Mutating a minibinder against a DUF2726 protein

The target is a DUF2726 domain-containing protein from Thiomicrorhabdus.

Target sequence: MRLSTSYKAKKQLLSGSESQLYQQLKEIGGTDMHVMPKQSLDHLIEPNINQWERNSGWESLQAQIREHVIDFVICDKEWNIICAIAYIDSNKNERVDPVVINSLDSASVPLITLYSHKDYTSDELADFIAHEVQRVL

Starting binder sequence: QSEEQKKLREIIFELFEELREVLGLSAVEAFRALEPLLSFAVRLLRERRRKEEKRKKKKKKKKK

In silico complex, binder last:
Amino acid sequence: MRLSTSYKAKKQLLSGSESQLYQQLKEIGGTDMHVMPKQSLDHLIEPNINQWERNSGWESLQAQIREHVIDFVICDKEWNIICAIAYIDSNKNERVDPVVINSLDSASVPLITLYSHKDYTSDELADFIAHEVQRVL
Amino acid sequence: QSEEQKKLREIIFELFEELREVLGLSAVEAFRALEPLLSFAVRLLRERRRKEEKRKKKKKKKKK
Repeated sequence: MRLSTSYKAKKQLLSGSESQLYQQLKEIGGTDMHVMPKQSLDHLIEPNINQWERNSGWESLQAQIREHVIDFVICDKEWNIICAIAYIDSNKNERVDPVVINSLDSASVPLITLYSHKDYTSDELADFIAHEVQRVL
Repeated sequence: QSEEQKKLREIIFELFEELREVLGLSAVEAFRALEPLLSFAVRLLRERRRKEEKRKKKKKKKKK
């Protein structure tokens, strides 16, 4: 009666370049920050509406953002969200989806965009992240 | 937005630069040292934006 379809594990959660960036972000954060790869957007934000309102649409709005994945999220020691990081493949005509941009902006979550063609040192990355978070303030 | 938020942003920027120049810290070390202020500033922004959104909802029908 049940479908006979099975699933298989993906080979890796992060690509080689994503893994390298992850290690750099961990170095930048040290022991006091959490770096979380591949987080669904609905782990970071939720609709700013009253679920109890008639036809609020809360579930529909949350479902809309659930499909979007944020490449990395940086939290402080208490798990407060500091910023989100989008890691863009420069060899493709990819852009951050406007849903991600607009929703994070409305929630005051700084969004930092990094590109796969750039070779960042950890110091350059730390400097860039610090200034980009400040710029969004 | 608020004068307090602007001042906090300026203080963080100046401290980052002074940690680098005066104490000779790397950007990584300066970022780690200032992370609590960065996190506080982001959380303050969120609180003020939430209050602003509540005011916009109340004043929606008064908009020209």

Every structure and every effect on binding described here is a computer prediction, not a measurement.

1. True or false: do the binder mutations F16E, A41P and V42F together strengthen predicted binding? Result: False; it gets far weaker, and no reliable binding pose emerges. In helix 1, F16 originally rests against target D127, A130 and H131. In helix 2, A41 meets target L137 and V42 meets target P110. A charge near an aspartate, a proline within a helix and a bulky ring could each do harm, but their effects cannot be separated. The starting design remains the current lead.

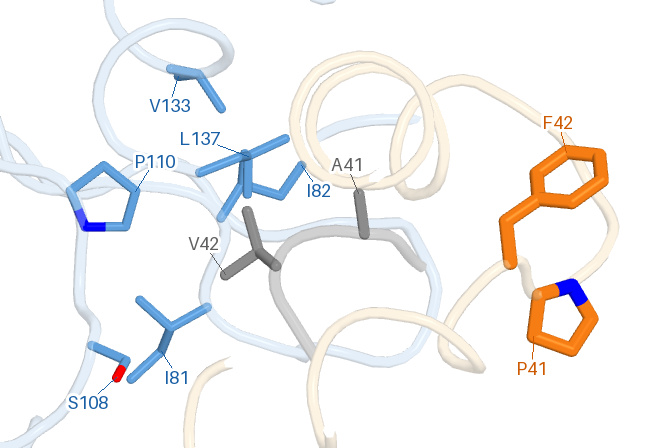
V42F and A41P laid onto the earlier pose near target P110, V133 and L137, with old side chains gray, new ones orange and target residues blue. In every panel, a dashed line is a polar contact in that particular model; some don't hold up in repeat predictions, and the text doesn't count them.

2. What is the verdict on R20E with R46Q: tighter, looser or the same? Result: Tighter, as predicted, and this becomes the current lead. In helix 2, R46 hydrogen-bonds to the backbones of target I81 and S108; the shorter, neutral Q46 keeps only the S108 contacts. In helix 1, R20 grazes target D127, while E20 puts a like charge beside it. Binder F16 also trades target H131 for Q134. These contacts do not readily explain the gain.

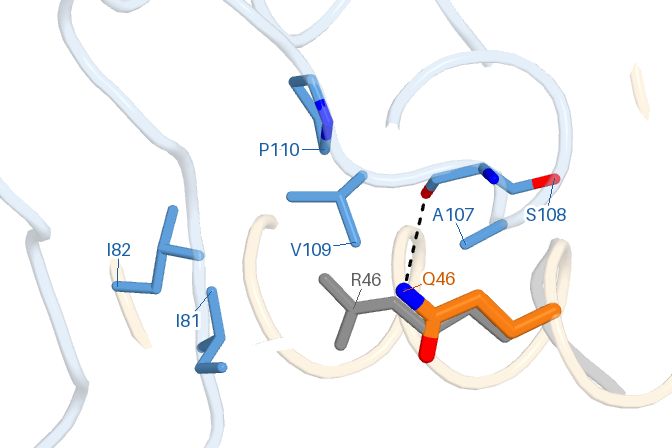
R46Q near target I81 and S108.

3. Up, down or flat: where does K60E send predicted binding? Result: Flat. Neither residue makes lasting contact with the target from this end of helix 2, which probably explains why reversing the charge matters little. The lead keeps K60.

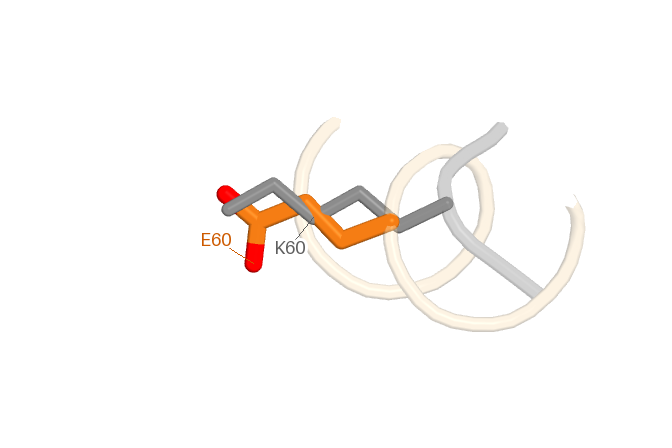
K60E, with no target residue close enough to draw.

4. True or false: does Q5V strengthen predicted binding? Result: False; it falls sharply, and the mutation is dropped. Q5, early in helix 1, has no consistent target contact in this lead, yet the valine variant has no dependable pose. The contacts offer no explanation.

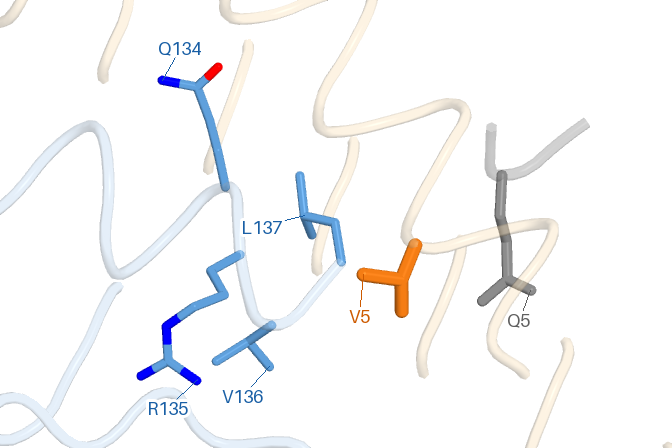
Q5V laid onto the earlier pose near target V136 and L137.

5. Is R49I predicted to bind tighter, looser or the same? Result: Much looser, with no convincing pose. From helix 2, R49 hydrogen-bonds to target S108 and the backbone of target D105. Isoleucine's short hydrocarbon side chain can do neither, a plausible reason for the loss. R49 stays.

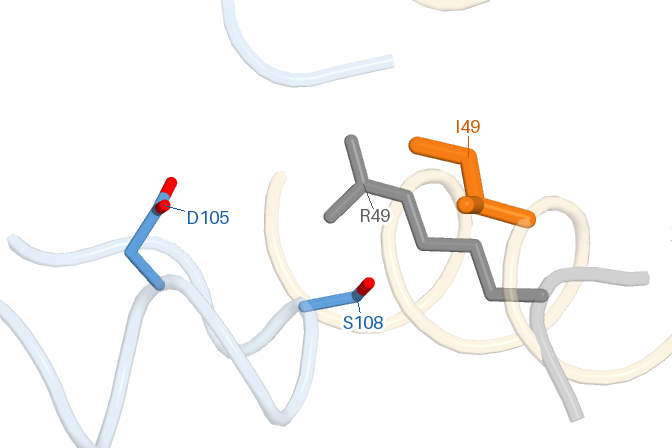
R49I laid onto the earlier pose near target D105 and S108.

6. Does K57E move predicted binding up, down or leave it flat? Result: Flat. K57, late in helix 2, only brushes target N48, and E57 has no regular partner. So faint a contact seems dispensable. The lead is unchanged.

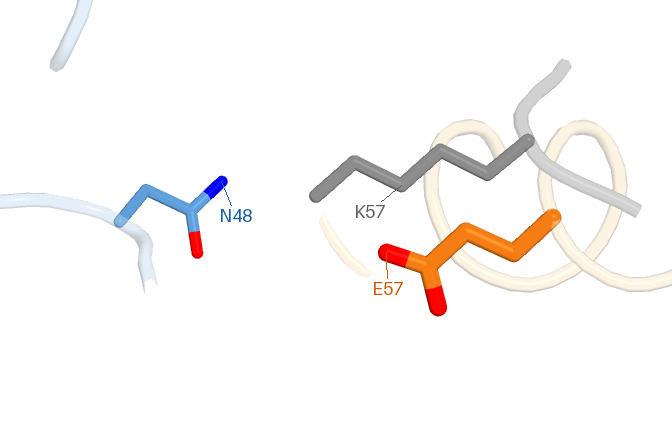
K57E near target N48.

7. True or false: does F13M improve predicted binding? Result: False; it becomes far weaker, so F13 stays. Both the ring and the flexible methionine just skim target Q134 from helix 1. Binder L45 loses its contact with target V136, but that hardly accounts for so large a drop.

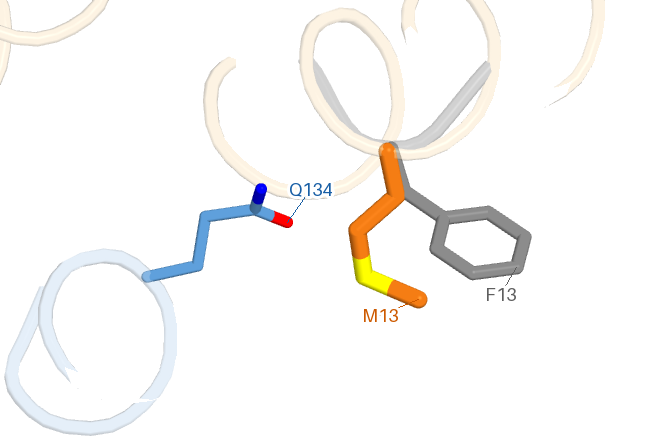
F13M near target Q134.

8. What is the verdict on F13T, A27P and E35L: tighter, looser or the same? Result: Predicted binding is tighter, and all three enter the current lead. T13 hydrogen-bonds to target Q134, which F13 scarcely reached. P27, at the start of helix 2 where proline fits easily, still lies against target D123 and D127, though A27's backbone hydrogen bond to D123 is gone. L35 keeps E35's packing on target M33 and I82 without placing a negative charge beside target D76. The new hydrogen bond and the relieved repulsion may both help, but no mutation can be credited alone.

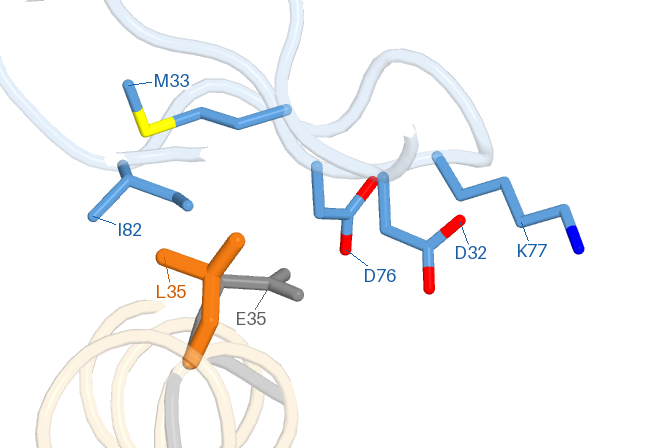
E35L near target M33, D76 and I82.

9. Up, down or flat: how does L35P affect predicted binding? Result: Steeply down, with no trustworthy pose. L35 covers target M33 and I82 from within helix 2. Proline lacks its reach and its backbone hydrogen-bond donor, so it probably disrupts both the packing and the helix. L35 stays.

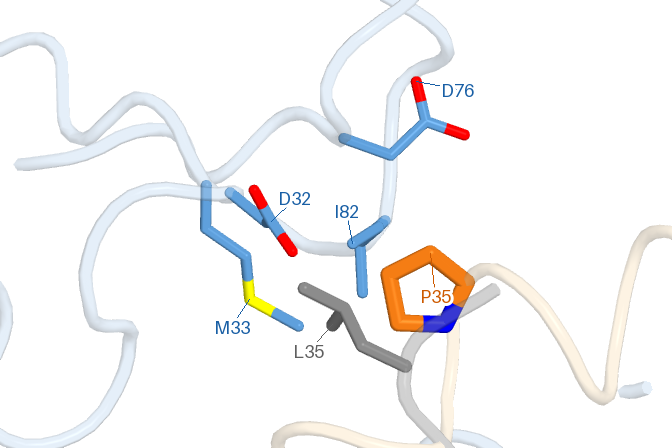
L35P near target M33 and I82.

10. True or false: do R9E, V28R and R43L strengthen predicted binding? Result: False; it weakens, and the lead holds. In helix 1, E9 loses R9's hydrogen bond to the backbone of target L137. In helix 2, R28 forms salt bridges with target E27 and D123 but gives up V28's packing, including that on target I28 and S122. L43 still touches target N80 but loses R43's salt bridge to target D76. The new charge pairs apparently do not repay these losses.

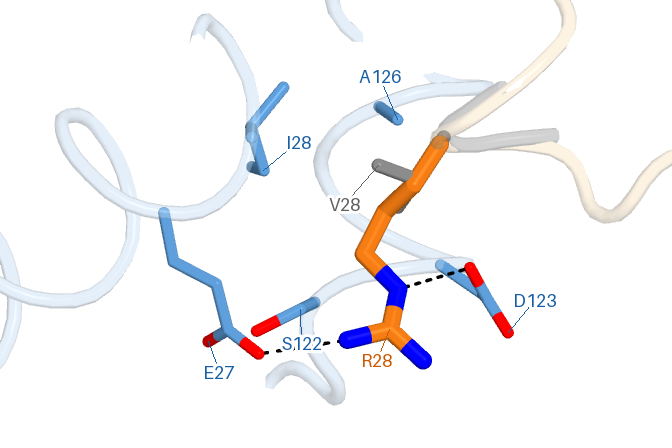
V28R near target E27, I28 and D123.

11. On the current lead, is Q5V predicted to bind tighter, looser or the same? Result: Tighter, and V5 is carried forward. Here Q5 touches target L137 and hydrogen-bonds to its backbone. Valine gives up that bond but offers a nonpolar surface to the leucine. Binder Q1 now also reaches target L137, and binder E53 replaces K57 in hydrogen-bonding to target N48. The contrast with round 4 suggests that valine's value depends on the round 8 mutations, after which position 5 sits against the target.

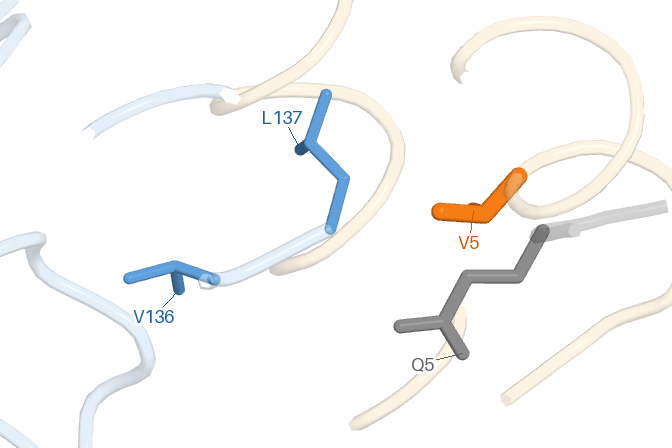
Q5V near target V136 and L137.

12. Up, down or flat: what do V5Y, R9V and S39N do to predicted binding? Result: Down, by a wide margin, and none is kept. Y5 and V9 both touch target L137, but R9's hydrogen bond to its backbone disappears, as does binder Q1's packing there. In helix 2, N39 preserves S39's hydrogen bond to target D76 and its contact with target I82. A poorer fit around target L137 may be responsible, though no mutation is isolated.

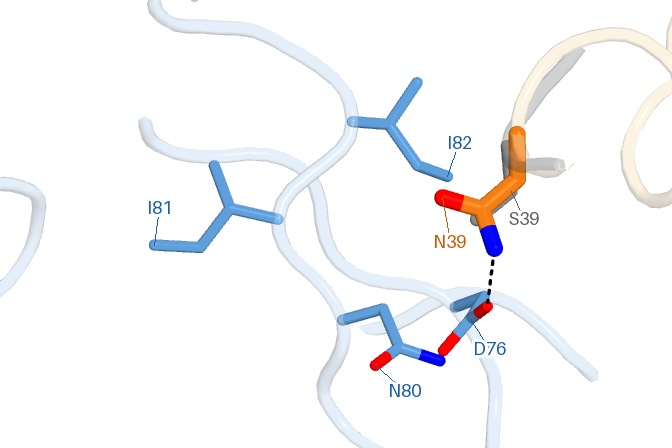
S39N near target D76 and I82.

13. True or false: does S39I strengthen predicted binding? Result: False; it is essentially unchanged, and the lead keeps S39. Isoleucine sits against target D76 and I82 without serine's hydrogen bond. Binder V42 gains contact with target I82, while binder L35 shifts from it toward target G29 and D32. The hydrogen bond thus appears replaceable by packing.

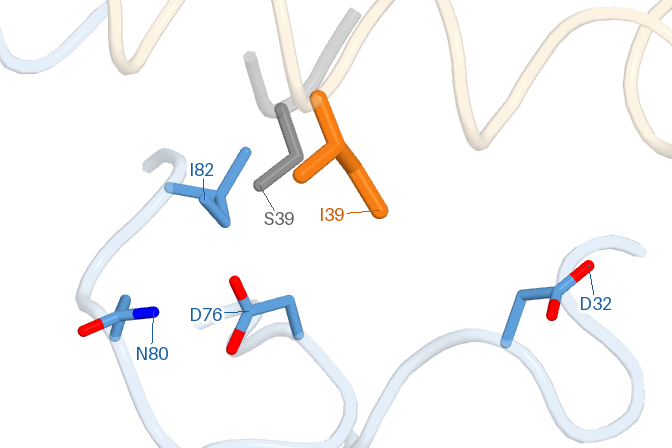
S39I near target D76 and I82.

14. What is the verdict on Q1G, R43N and R49I: tighter, looser or the same? Result: Looser in the prediction, so all are discarded. At the binder's tip, glycine loses Q1's contact with target L137 and its hydrogen bond to the backbone of target V136. N43 meets target N80 as R43 does. I49 only grazes target A107 and S108, losing R49's hydrogen bond to S108. That fits round 5, although the other mutations may contribute.

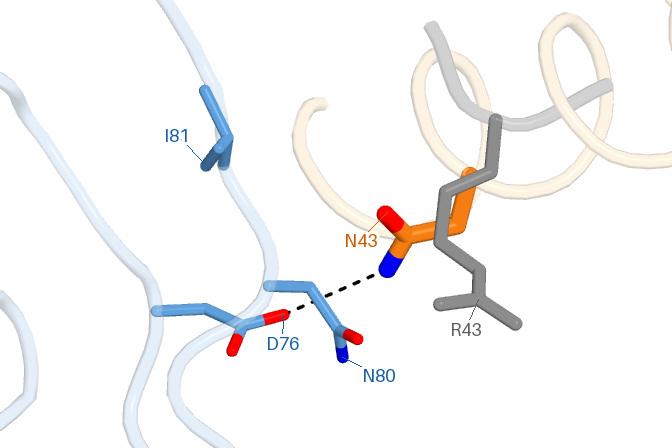
R43N near target D76 and N80.

15. Does V42P send predicted binding up, down or leave it flat? Result: Down, so V42 stays. Proline keeps valine's contact with target P110 and even adds target V133. The likely cost is strain in the middle of helix 2, which extra contact does not offset.

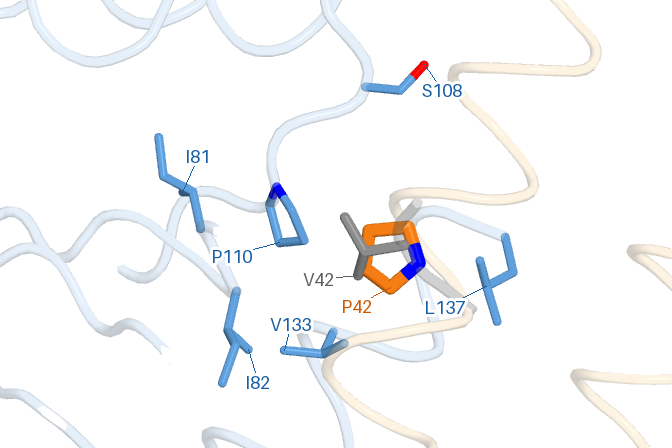
V42P near target P110 and V133.

16. True or false: do R9I, V28L and S39A improve predicted binding? Result: False; it is much weaker, and the lead stands. I9 touches target L137 without hydrogen-bonding, and binder Q1 and V5 both lose that leucine. L28 keeps target I28 and the backbone bond to target D123, but its packing moves from target S122 and D123 to E27. A39 cannot hydrogen-bond to target D76, a loss tolerated in round 13. Suspicion therefore leans toward positions 9 and 28.

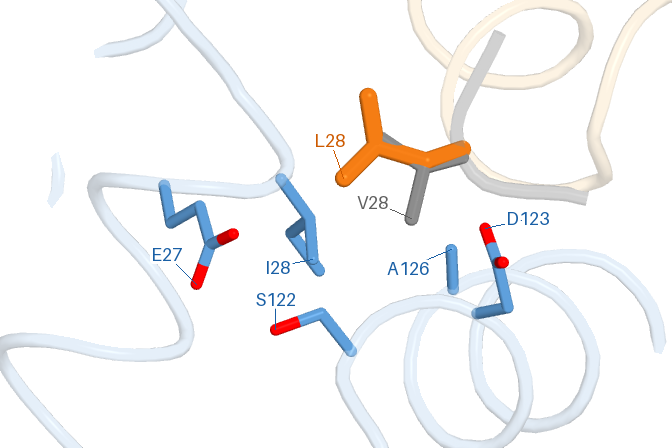
V28L near target E27, I28, S122 and D123.

17. Are E20I, F31Y and L38A together predicted to bind tighter, looser or the same? Result: Far looser, and none is adopted. I20 removes the like charge near target D127 but finds no partner. In helix 2, Y31 keeps F31's contacts with target I28, M33, A126 and I129 and adds A130, while A38 loses L38's contact with target V133. Binder Q1 and V5 also leave target L137. A hydroxyl in a nonpolar pocket and a gap at position 38 are both possible causes.

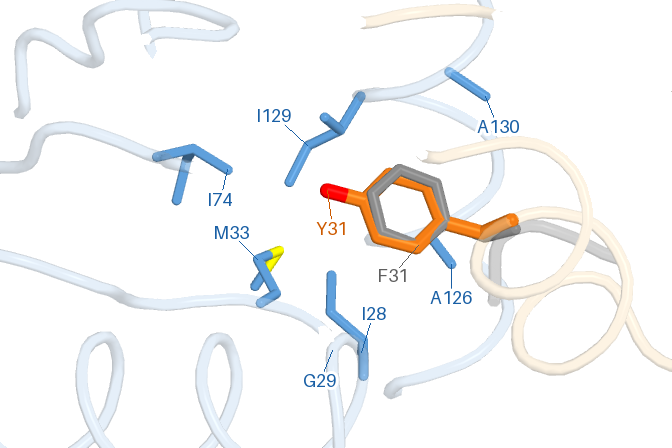
F31Y near target I28, M33, A126 and I129.

The best design is the lead from round 11, carrying Q5V, F13T, R20E, A27P, E35L and R46Q. It is predicted to bind far better than the start, with a confidently modelled interface.

Final binder sequence: QSEEVKKLREIITELFEELEEVLGLSPVEAFRALLPLLSFAVRLLQERRRKEEKRKKKKKKKKK

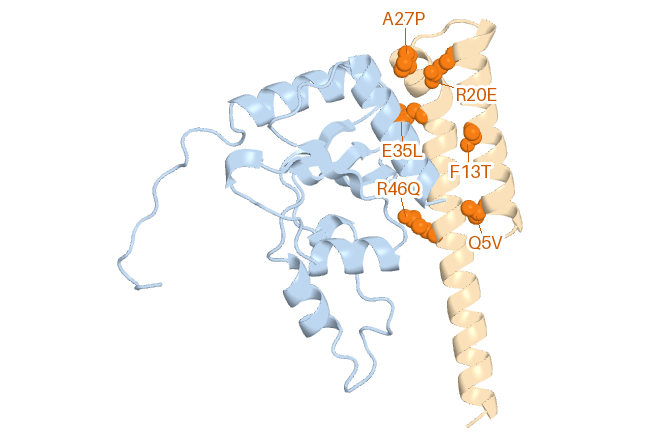
The final complex, with the target pale blue, the binder pale orange and side chains that differ from the start as orange spheres.

For this target, the predictions favor a nonpolar face on the binder's helix 2: compact V28 against target I28, aromatic F31 among target I28, M33 and I129, L35 on target M33 and I82, L38 on target V133, and V42 on target P110. Around it they favor hydrogen-bonding side chains: R9 to the backbone of target L137, T13 to target Q134, and Q46 and R49 to target S108. Much of this evidence comes from grouped mutations. Valine suits binder position 5 once that position reaches target L137, while position 39 accepts serine or isoleucine, and positions 57 and 60 tolerate charge reversal.

The predictions argue against proline at binder positions 35 and 42, although it is accommodated at 27. They also disfavor methionine at 13, isoleucine at 49, and combinations that replace R9 or V28 or alter F31 and L38.